Interviewer: The target is bacterial adenine phosphoribosyltransferase: MDINRIKKSIRNVPDFPKPGIQFKDITTLLQDKDAFSETIEAFYSAFKDKEIDVIVGIESRGFIFASPLSLRLGCRFVLARKLGKLPRKTIAKEYSLEYGTAAIEIHTDGIRKGDKVLIVDDLLASGGTAKATGSVVKKLKGEIIGYAFLIILDDLNGVDILSPTPVFNILEY

The starting minibinder is: GNHSDDDSDEEFEARIQALLAAYQRAIREVETLDELRKIMSSFLEAVLAVAPMMSDETFDRAWDILEFLDAYIKLNR

Backbone model:
């Protein structure tokens, strides 16, 4: 696993969408087969010895990593989507942004009681989305064994909101 | 729908892109956090209202802006 290759594959877009922001564009990582492969291998190496029944991927870029990881680990893959995107019966949890409210939802039949669940996304910022996803998993009686992210933004303390559940990340900024 | 539903979809996507571009300009130019919060509140409502009709790529791009500006506001308040 080569962390520097993964990091170099992510395009930094300075001053987007606003001056002072260093936007991390992962599309260039996806277009690089070696960097993408190394990214999946990094997730796999972290979790290959853990008992995991299901990976929950958070829409939409969490799906990109959760899907191949679930195949490598040999477990189920469940979608967590923004409110209104899933057909059939769901359970949802709202979470706050500085300027409004969003929600995340999961199918009520996606998690079985006692499932050991890994929650996966591309980015951990303030942690609201991941925390809300975890709350839904717990309401469905899943056991969250960890959170995994390609990128953590250190200054926002999103890891603290997820405590004491372990958090794995490949990169941090 | 009518027989021009495909043409209406292209026009609708163009309107979504124009709307996003207008929000991006406003976000870039606004100088106070209070005004930024108002713009972002409006942007969130607009994105949620049209989310079912957005392409996945456009929705993800819009949501990136939402998350990065949430982070920006938290760091600068």
């Amino acid at each position: 696993m080569d962390i520097n290759r993964i990091k170099k594959s992510i395009r930094n877009v300075p001053d987007f969408p606003k001056p002072g922001i260093q936007f991390k564009d992962i599309t260039t990582l996806l277009q690089d087969k070696d960097a993408f492969s190394e990214t999946i291998e990094a997730f796999y190496s972290a979790f290959k010895d853990k008992e995991i029944d299901v990976i929950v991927g958070i829409e939409s870029r969490g799906f990109i990593f959760a899907s191949p990881l679930s195949l490598r680990l040999g477990c189920r893959f469940v979608l967590a989507r923004k409110l209104g995107k899933l057909p059939r019966k769901t359970i949802a949890k709202e979470y706050s942004l500085e300027y409004g409210t969003a929600a995340i939802e999961i199918h009520t039949d996606g998690i079985r009681k006692g499932d050991k669940v890994l929650i996966v996304d591309d980015l951990l910022a303030s942690g609201g989305t991941a925390k809300a996803t975890g709350s839904v998993v717990k309401k469905l009686k899943g056991e969250i064994i960890g959170y995994a992210f390609l990128i953590i933004l250190d200054d926002l303390n999103g890891v603290d909101i997820l405590s004491p559940t372990p958090v794995f990340n490949i990169l941090e900024y | 729908g009518n027989h021009s539903d495909d043409d209406s979809d292209e026009e609708f996507e163009a309107r979504i892109q124009a709307l996003l571009a207008a929000y991006q300009r406003a976000i870039r130019e606004v100088e106070t956090l209070d005004e930024l919060r108002k713009i972002m509140s409006s942007f969130l409502e607009a994105v949620l209202a049209v989310a079912p009709m957005m392409s996945d790529e456009t929705f993800d791009r819009a949501w990136d802006i939402l998350e990065f500006l949430d982070a920006y506001i938290k760091l600068n308040r």

Designer: All structures and binding effects here are computed predictions, not measurements.

Interviewer: In binder helix 3, Phe59 touches target Glu59 and Lys82, and Phe68 touches target Ile21, Phe23 and Leu123. Does p.Phe59His + p.Phe68Arg give the target a stronger partner?

Designer: Yes, a stronger predicted partner, and our new baseline. His59 meets target Lys82 and Lys85, Arg68 lies along target Pro17, Ile21 and Phe23, and binder Asp56 gains a salt bridge to target Lys85. Polar side chains may suit these charged surroundings, though neither edit is isolated.

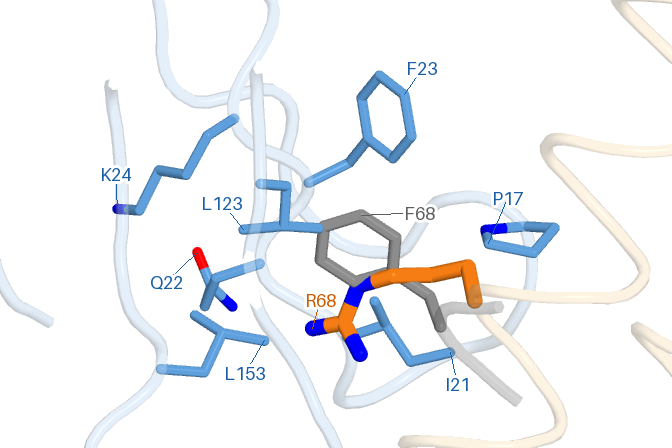
The p.Phe68Arg edit near target Pro17, Ile21 and Phe23, with the old side chain gray, the new orange and target residues blue. Throughout, dashed lines are the polar contacts of just the one model drawn; the discussion ignores those that don't recur across predictions.

Interviewer: Further along, Leu69 touches target Pro17, Lys18 and Ile21; Lys74, target Glu98 and Ser126; Leu75, target Asp155 and Leu156. Does p.Leu69Met + p.Lys74Ala + p.Leu75Arg bind more tightly?

Designer: No, predicted binding is essentially unchanged, so the baseline stays. Met69 keeps leucine's contacts. Arg75's new salt bridge to target Asp155 may offset position 74's lost hydrogen bond to target Ser126.

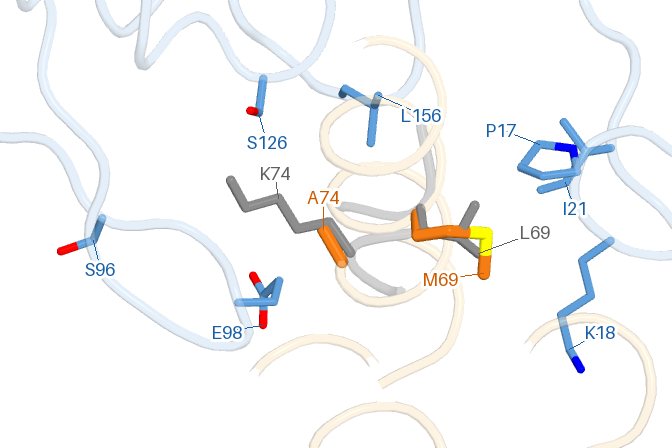
Edits p.Leu69Met + p.Lys74Ala near target Pro17, Ile21 and Ser126.

Interviewer: In helix 3, Asp56 pairs with target Arg81 and Lys85, Trp63 rests on target Lys82 and Ala102, and Ile65 on target Pro17. Should I expect p.Asp56Tyr + p.Trp63Tyr + p.Ile65Asn to change binding?

Designer: Yes, much for the worse in the prediction. Tyr56 finds no steady partner, Tyr63 keeps only target Lys82, and Asn65 grazes the proline. Losing both charge pairing and nonpolar surface probably hurts.

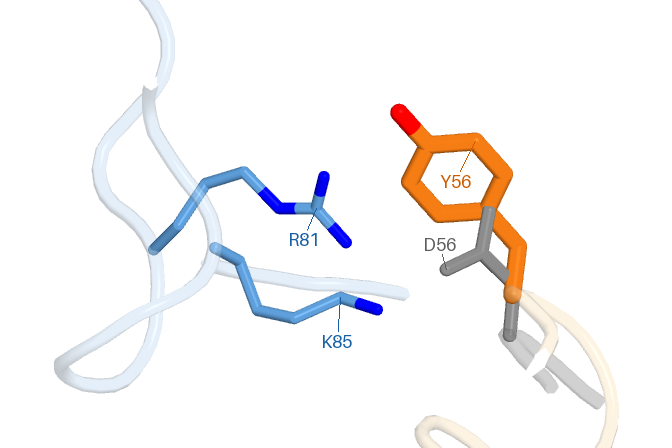
The p.Asp56Tyr edit near target Arg81 and Lys85.

Interviewer: Ile73, late in helix 3, touches target Glu98 and Tyr99, and Leu75 touches target Asp155 and Leu156. Does p.Ile73Leu + p.Leu75Arg compromise binding?

Designer: No, it is predicted to match the baseline, which stays. Leu73 preserves the packing. Arg75 again bridges to target Asp155 without an overall gain.

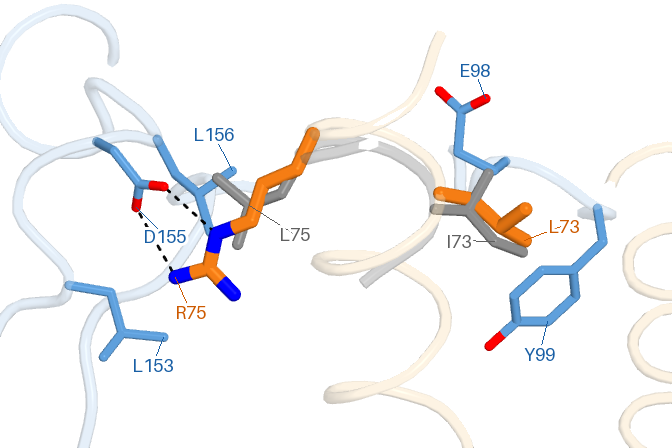
Edits p.Ile73Leu + p.Leu75Arg near target Glu98, Tyr99 and Asp155.

Interviewer: Nearby Ala71 only brushes target Ala125 and Leu156, while Lys74 hydrogen-bonds to target Ser126 and Leu75 touches target Asp155 and Leu156. Does p.Ala71Ile + p.Lys74Ala + p.Leu75Arg hold on more tightly?

Designer: Seemingly yes, as modelled, and it becomes the baseline. Ile71 nestles against target Ala125, Leu153 and Leu156, Ala74 touches target Glu98, and Arg75 pairs with target Asp155. Those last two edits gave no gain alongside Met69, so filling the hydrophobic patch is the likeliest explanation.

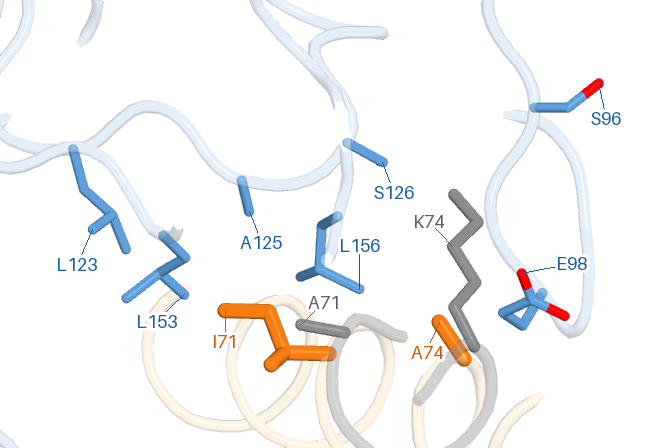
Edits p.Ala71Ile + p.Lys74Ala near target Ala125, Ser126, Leu153 and Leu156.

Interviewer: Ser41 in helix 2 hydrogen-bonds to target Tyr99's backbone. Glu67 in helix 3 and terminal Arg77 pair with target Lys82 and Glu98, respectively. Is p.Ser41Gly + p.Glu67Ser + p.Arg77Val stronger or weaker?

Designer: Far weaker, by prediction. The hydrogen bond and both salt bridges vanish, presumably because the replacements lack the necessary hydroxyl or charge.

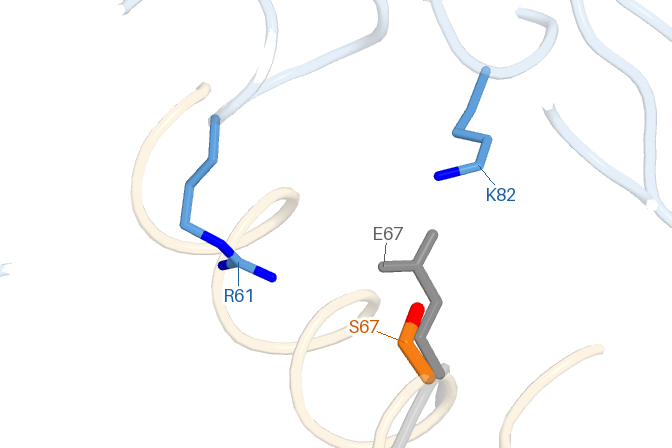
The p.Glu67Ser edit near target Arg61 and Lys82.

Interviewer: Loop residue Val30 bonds through its backbone to target Lys18, Met40 in helix 2 touches target Tyr99, and Arg77 pairs with target Glu98. Does p.Val30Gly + p.Met40Leu + p.Arg77Ser make a stronger partner?

Designer: No, an equivalent one in the model, so the baseline stays. Gly30 keeps the backbone bond and Leu40 the packing. Binder positions 37 and 77 both lose their bridges to target Glu98, suggesting these are dispensable.

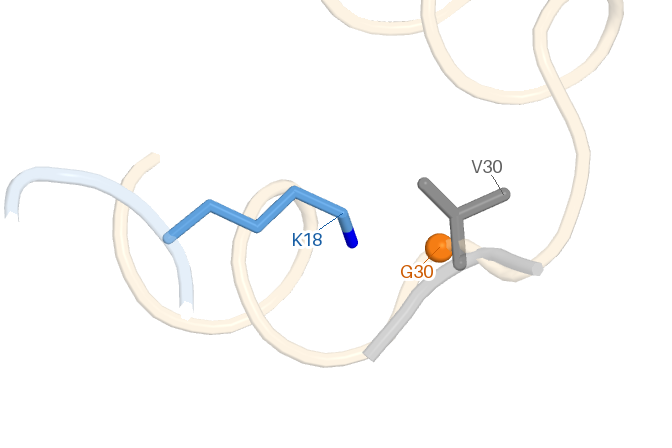
The p.Val30Gly edit beside target Lys18.

Interviewer: Ile27 in helix 1 bonds through its backbone to target Lys18. In helix 3, Leu66 rests on target Tyr99 and Glu67 pairs with target Lys82. Does p.Ile27Tyr + p.Leu66Met + p.Glu67Leu bind more tightly?

Designer: No, predicted binding is weaker. Tyr27 adds contact with target Pro17, but Met66 keeps only a backbone bond to target Tyr99, and Leu67 cannot form a salt bridge. Those losses probably dominate.

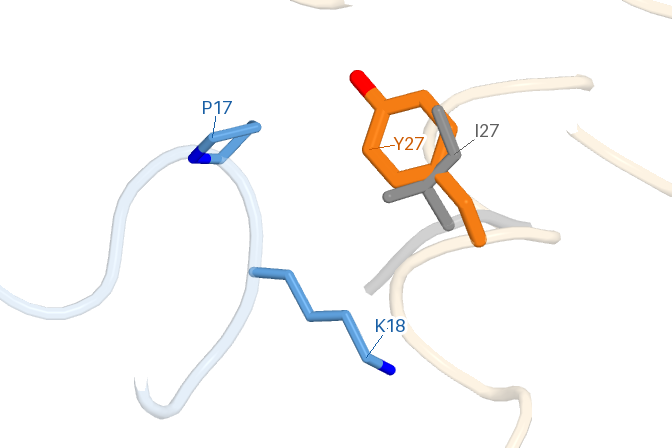
The p.Ile27Tyr edit near target Pro17 and Lys18.

Interviewer: Along helix 3, Asp60 hydrogen-bonds to target Ser60, Leu66 touches target Tyr99, and Arg75 pairs with target Asp155. Would p.Asp60Gly + p.Leu66Glu + p.Arg75Glu leave binding intact?

Designer: Predicted binding falls sharply. Glu66 gains a hydrogen bond to target Tyr99, but Gly60 loses contact, Glu75 faces the like-charged target Asp155, and binder Glu67 loses its bridge. Repulsion and a glycine-destabilized helix may both contribute.

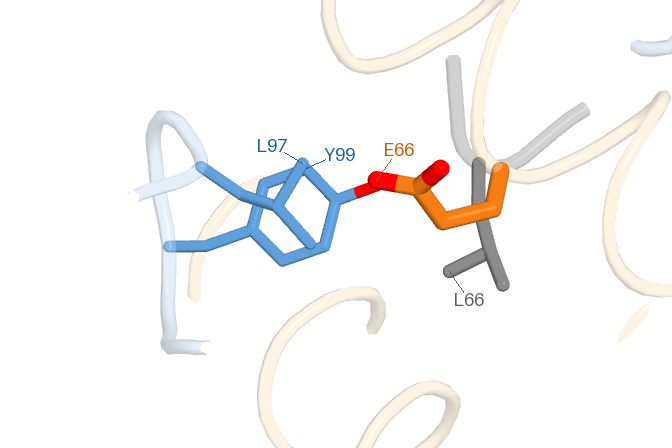
The p.Leu66Glu edit near target Leu97 and Tyr99.

Interviewer: Pro52 in helix 2 touches target Gly84. Asp70 in helix 3 touches target Leu97 and hydrogen-bonds to target Glu98's backbone. Does p.Pro52Leu + p.Asp70Ser compromise binding?

Designer: Yes, severely in the prediction, with no reliable binding arrangement to inspect. Proline's rigidity or aspartate's hydrogen bond might be needed.

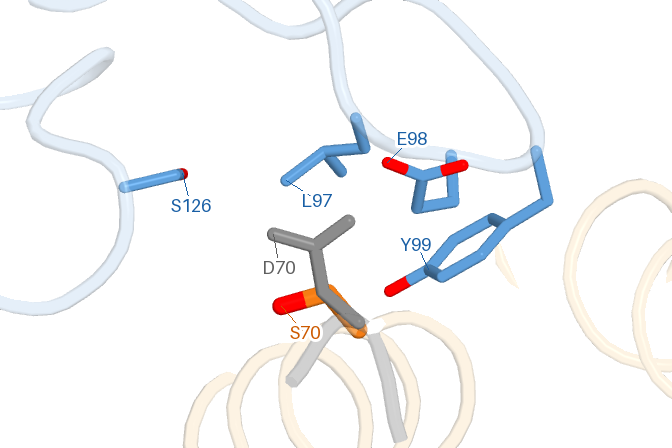
The p.Asp70Ser edit, overlaid on the baseline's pose, near target Leu97 and Glu98.

Interviewer: Leu36 in helix 2 touches target Lys18, and Arg77 pairs with target Glu98. Does p.Leu36Met + p.Arg77Met hold on more tightly?

Designer: Seemingly not; its modelled grip loosens. Met36 still touches the lysine, while binder Tyr72 leaves it and Met77 loses the bridge. The design with Ser77 tolerated both losses, so the contacts don't explain this.

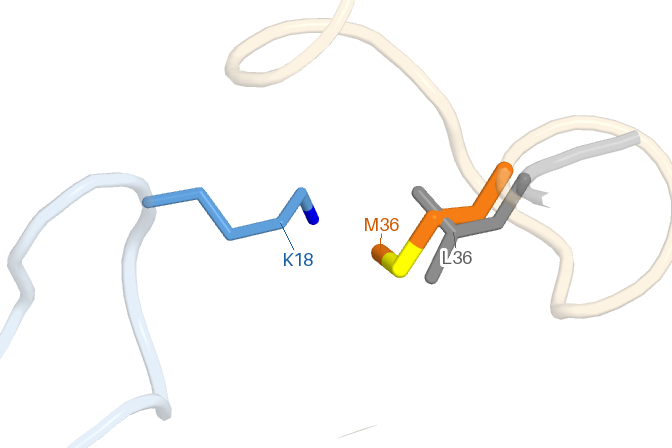
The p.Leu36Met edit beside target Lys18.

Interviewer: Ile27 bonds to target Lys18, Ser41 to target Tyr99, and Ile71 sits on target Ala125, Leu153 and Leu156. Is p.Ile27Gln + p.Ser41Val + p.Ile71Tyr stronger or weaker?

Designer: Weaker, as computed. Gln27 keeps its backbone bond and Tyr71 additionally reaches target Ile21 and Asp155, but Val41 trades a hydrogen bond for packing. That trade, or tyrosine's bulk, may outweigh the extra contacts.

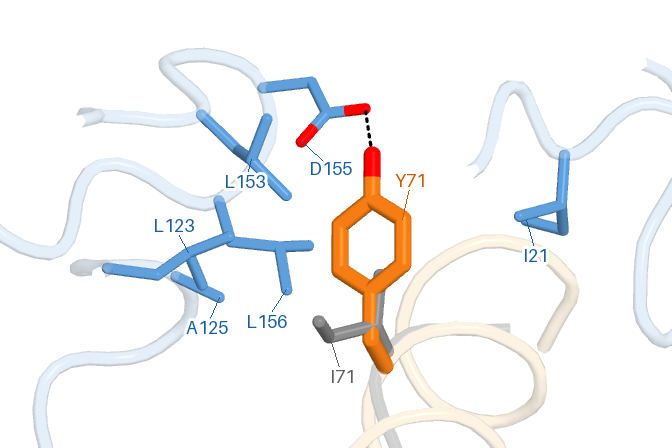
The p.Ile71Tyr edit near target Ile21, Leu153, Asp155 and Leu156.

Interviewer: Leu36 touches target Lys18; Leu69, target Pro17 and Ile21; Ile73, target Glu98 and Tyr99. Does p.Leu36Phe + p.Leu69Tyr + p.Ile73Pro give a stronger partner?

Designer: No, a far weaker predicted partner, with no dependable placement. Proline probably disrupts helix 3, and the rings may crowd the target.

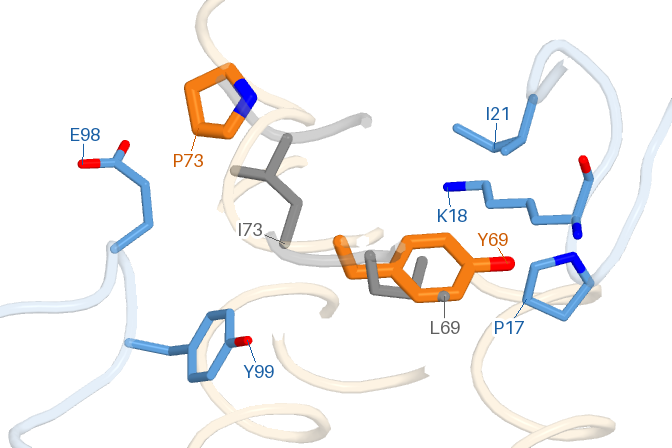
Edits p.Leu69Tyr + p.Ile73Pro near target Pro17, Ile21 and Tyr99.

Interviewer: Ser41 hydrogen-bonds to target Tyr99, and Arg75 pairs with target Asp155. Does p.Ser41Asp + p.Arg75Ile bind more tightly?

Designer: No, binding is expected to weaken. Asp41 hardly reaches the tyrosine, and Ile75 contacts target Leu156 while binder Ile71 loses it. Forfeiting both polar links and that packing plausibly explains the decline.

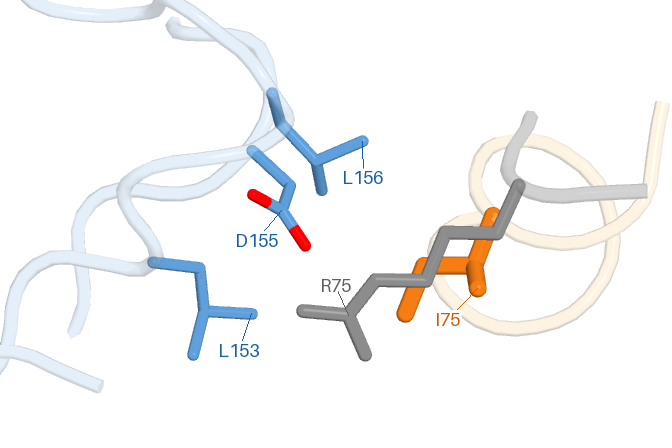
The p.Arg75Ile edit near target Asp155 and Leu156.

Interviewer: Leu66 touches target Tyr99, Glu67 pairs with target Lys82, and Asp70 bonds to target Glu98's backbone. Should p.Leu66Met + p.Glu67Asp + p.Asp70Asn leave binding intact?

Designer: Predicted binding becomes far worse, and the model cannot place the binder confidently. These edits look conservative, but Asp67 is shorter and Asn70 uncharged, so exact reach and charge may matter here.

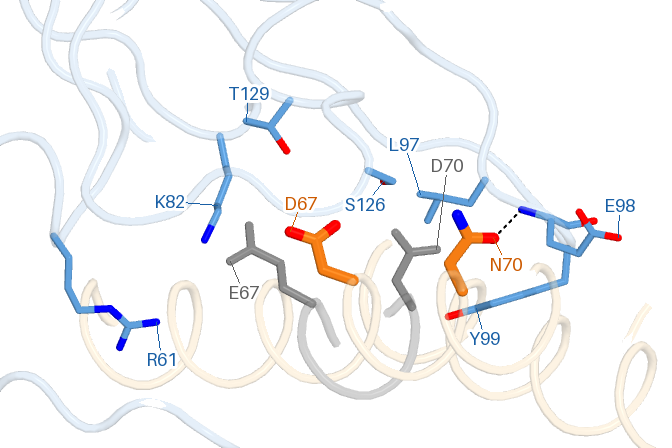
Edits p.Glu67Asp + p.Asp70Asn near target Arg61, Lys82 and Glu98.

Interviewer: Which design is best overall?

Designer: The baseline carrying p.Phe59His + p.Phe68Arg + p.Ala71Ile + p.Lys74Ala + p.Leu75Arg, predicted to bind better than the start: GNHSDDDSDEEFEARIQALLAAYQRAIREVETLDELRKIMSSFLEAVLAVAPMMSDETHDRAWDILERLDIYIARNR

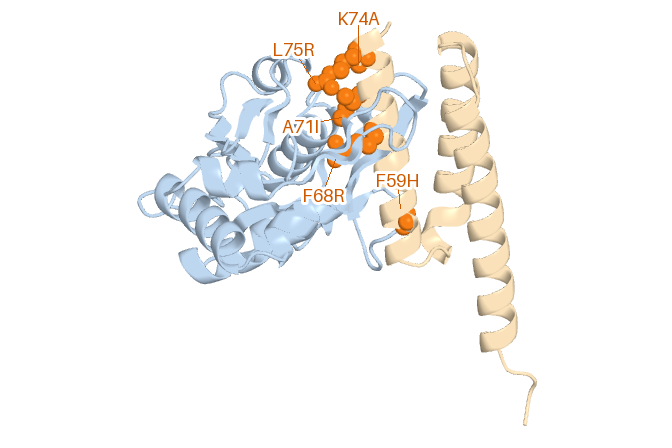
The final complex, target pale blue and binder pale orange, with changed side chains as orange spheres.

Interviewer: What does this target want from a binder?

Designer: The predictions favor an intact helix 3 that matches both charges and nonpolar patches. Binder Asp56 pairs with target Arg81 and Lys85, Glu67 with target Lys82, and Arg75 with target Asp155. Ile71 fills the patch around target Leu153, while Trp63 and Leu66 cover target Leu97 and Tyr99. Ser41 and Asp70 hydrogen-bond to the target's backbone, and His59 and Arg68 are preferred together over phenylalanines.

Because edits came in groups, individual roles remain inferences. Still, the predictions favor keeping positions 41, 67 and 70 unchanged, and avoiding proline or glycine within helix 3, an acid facing target Asp155, and aromatic rings at 36, 69 or 71.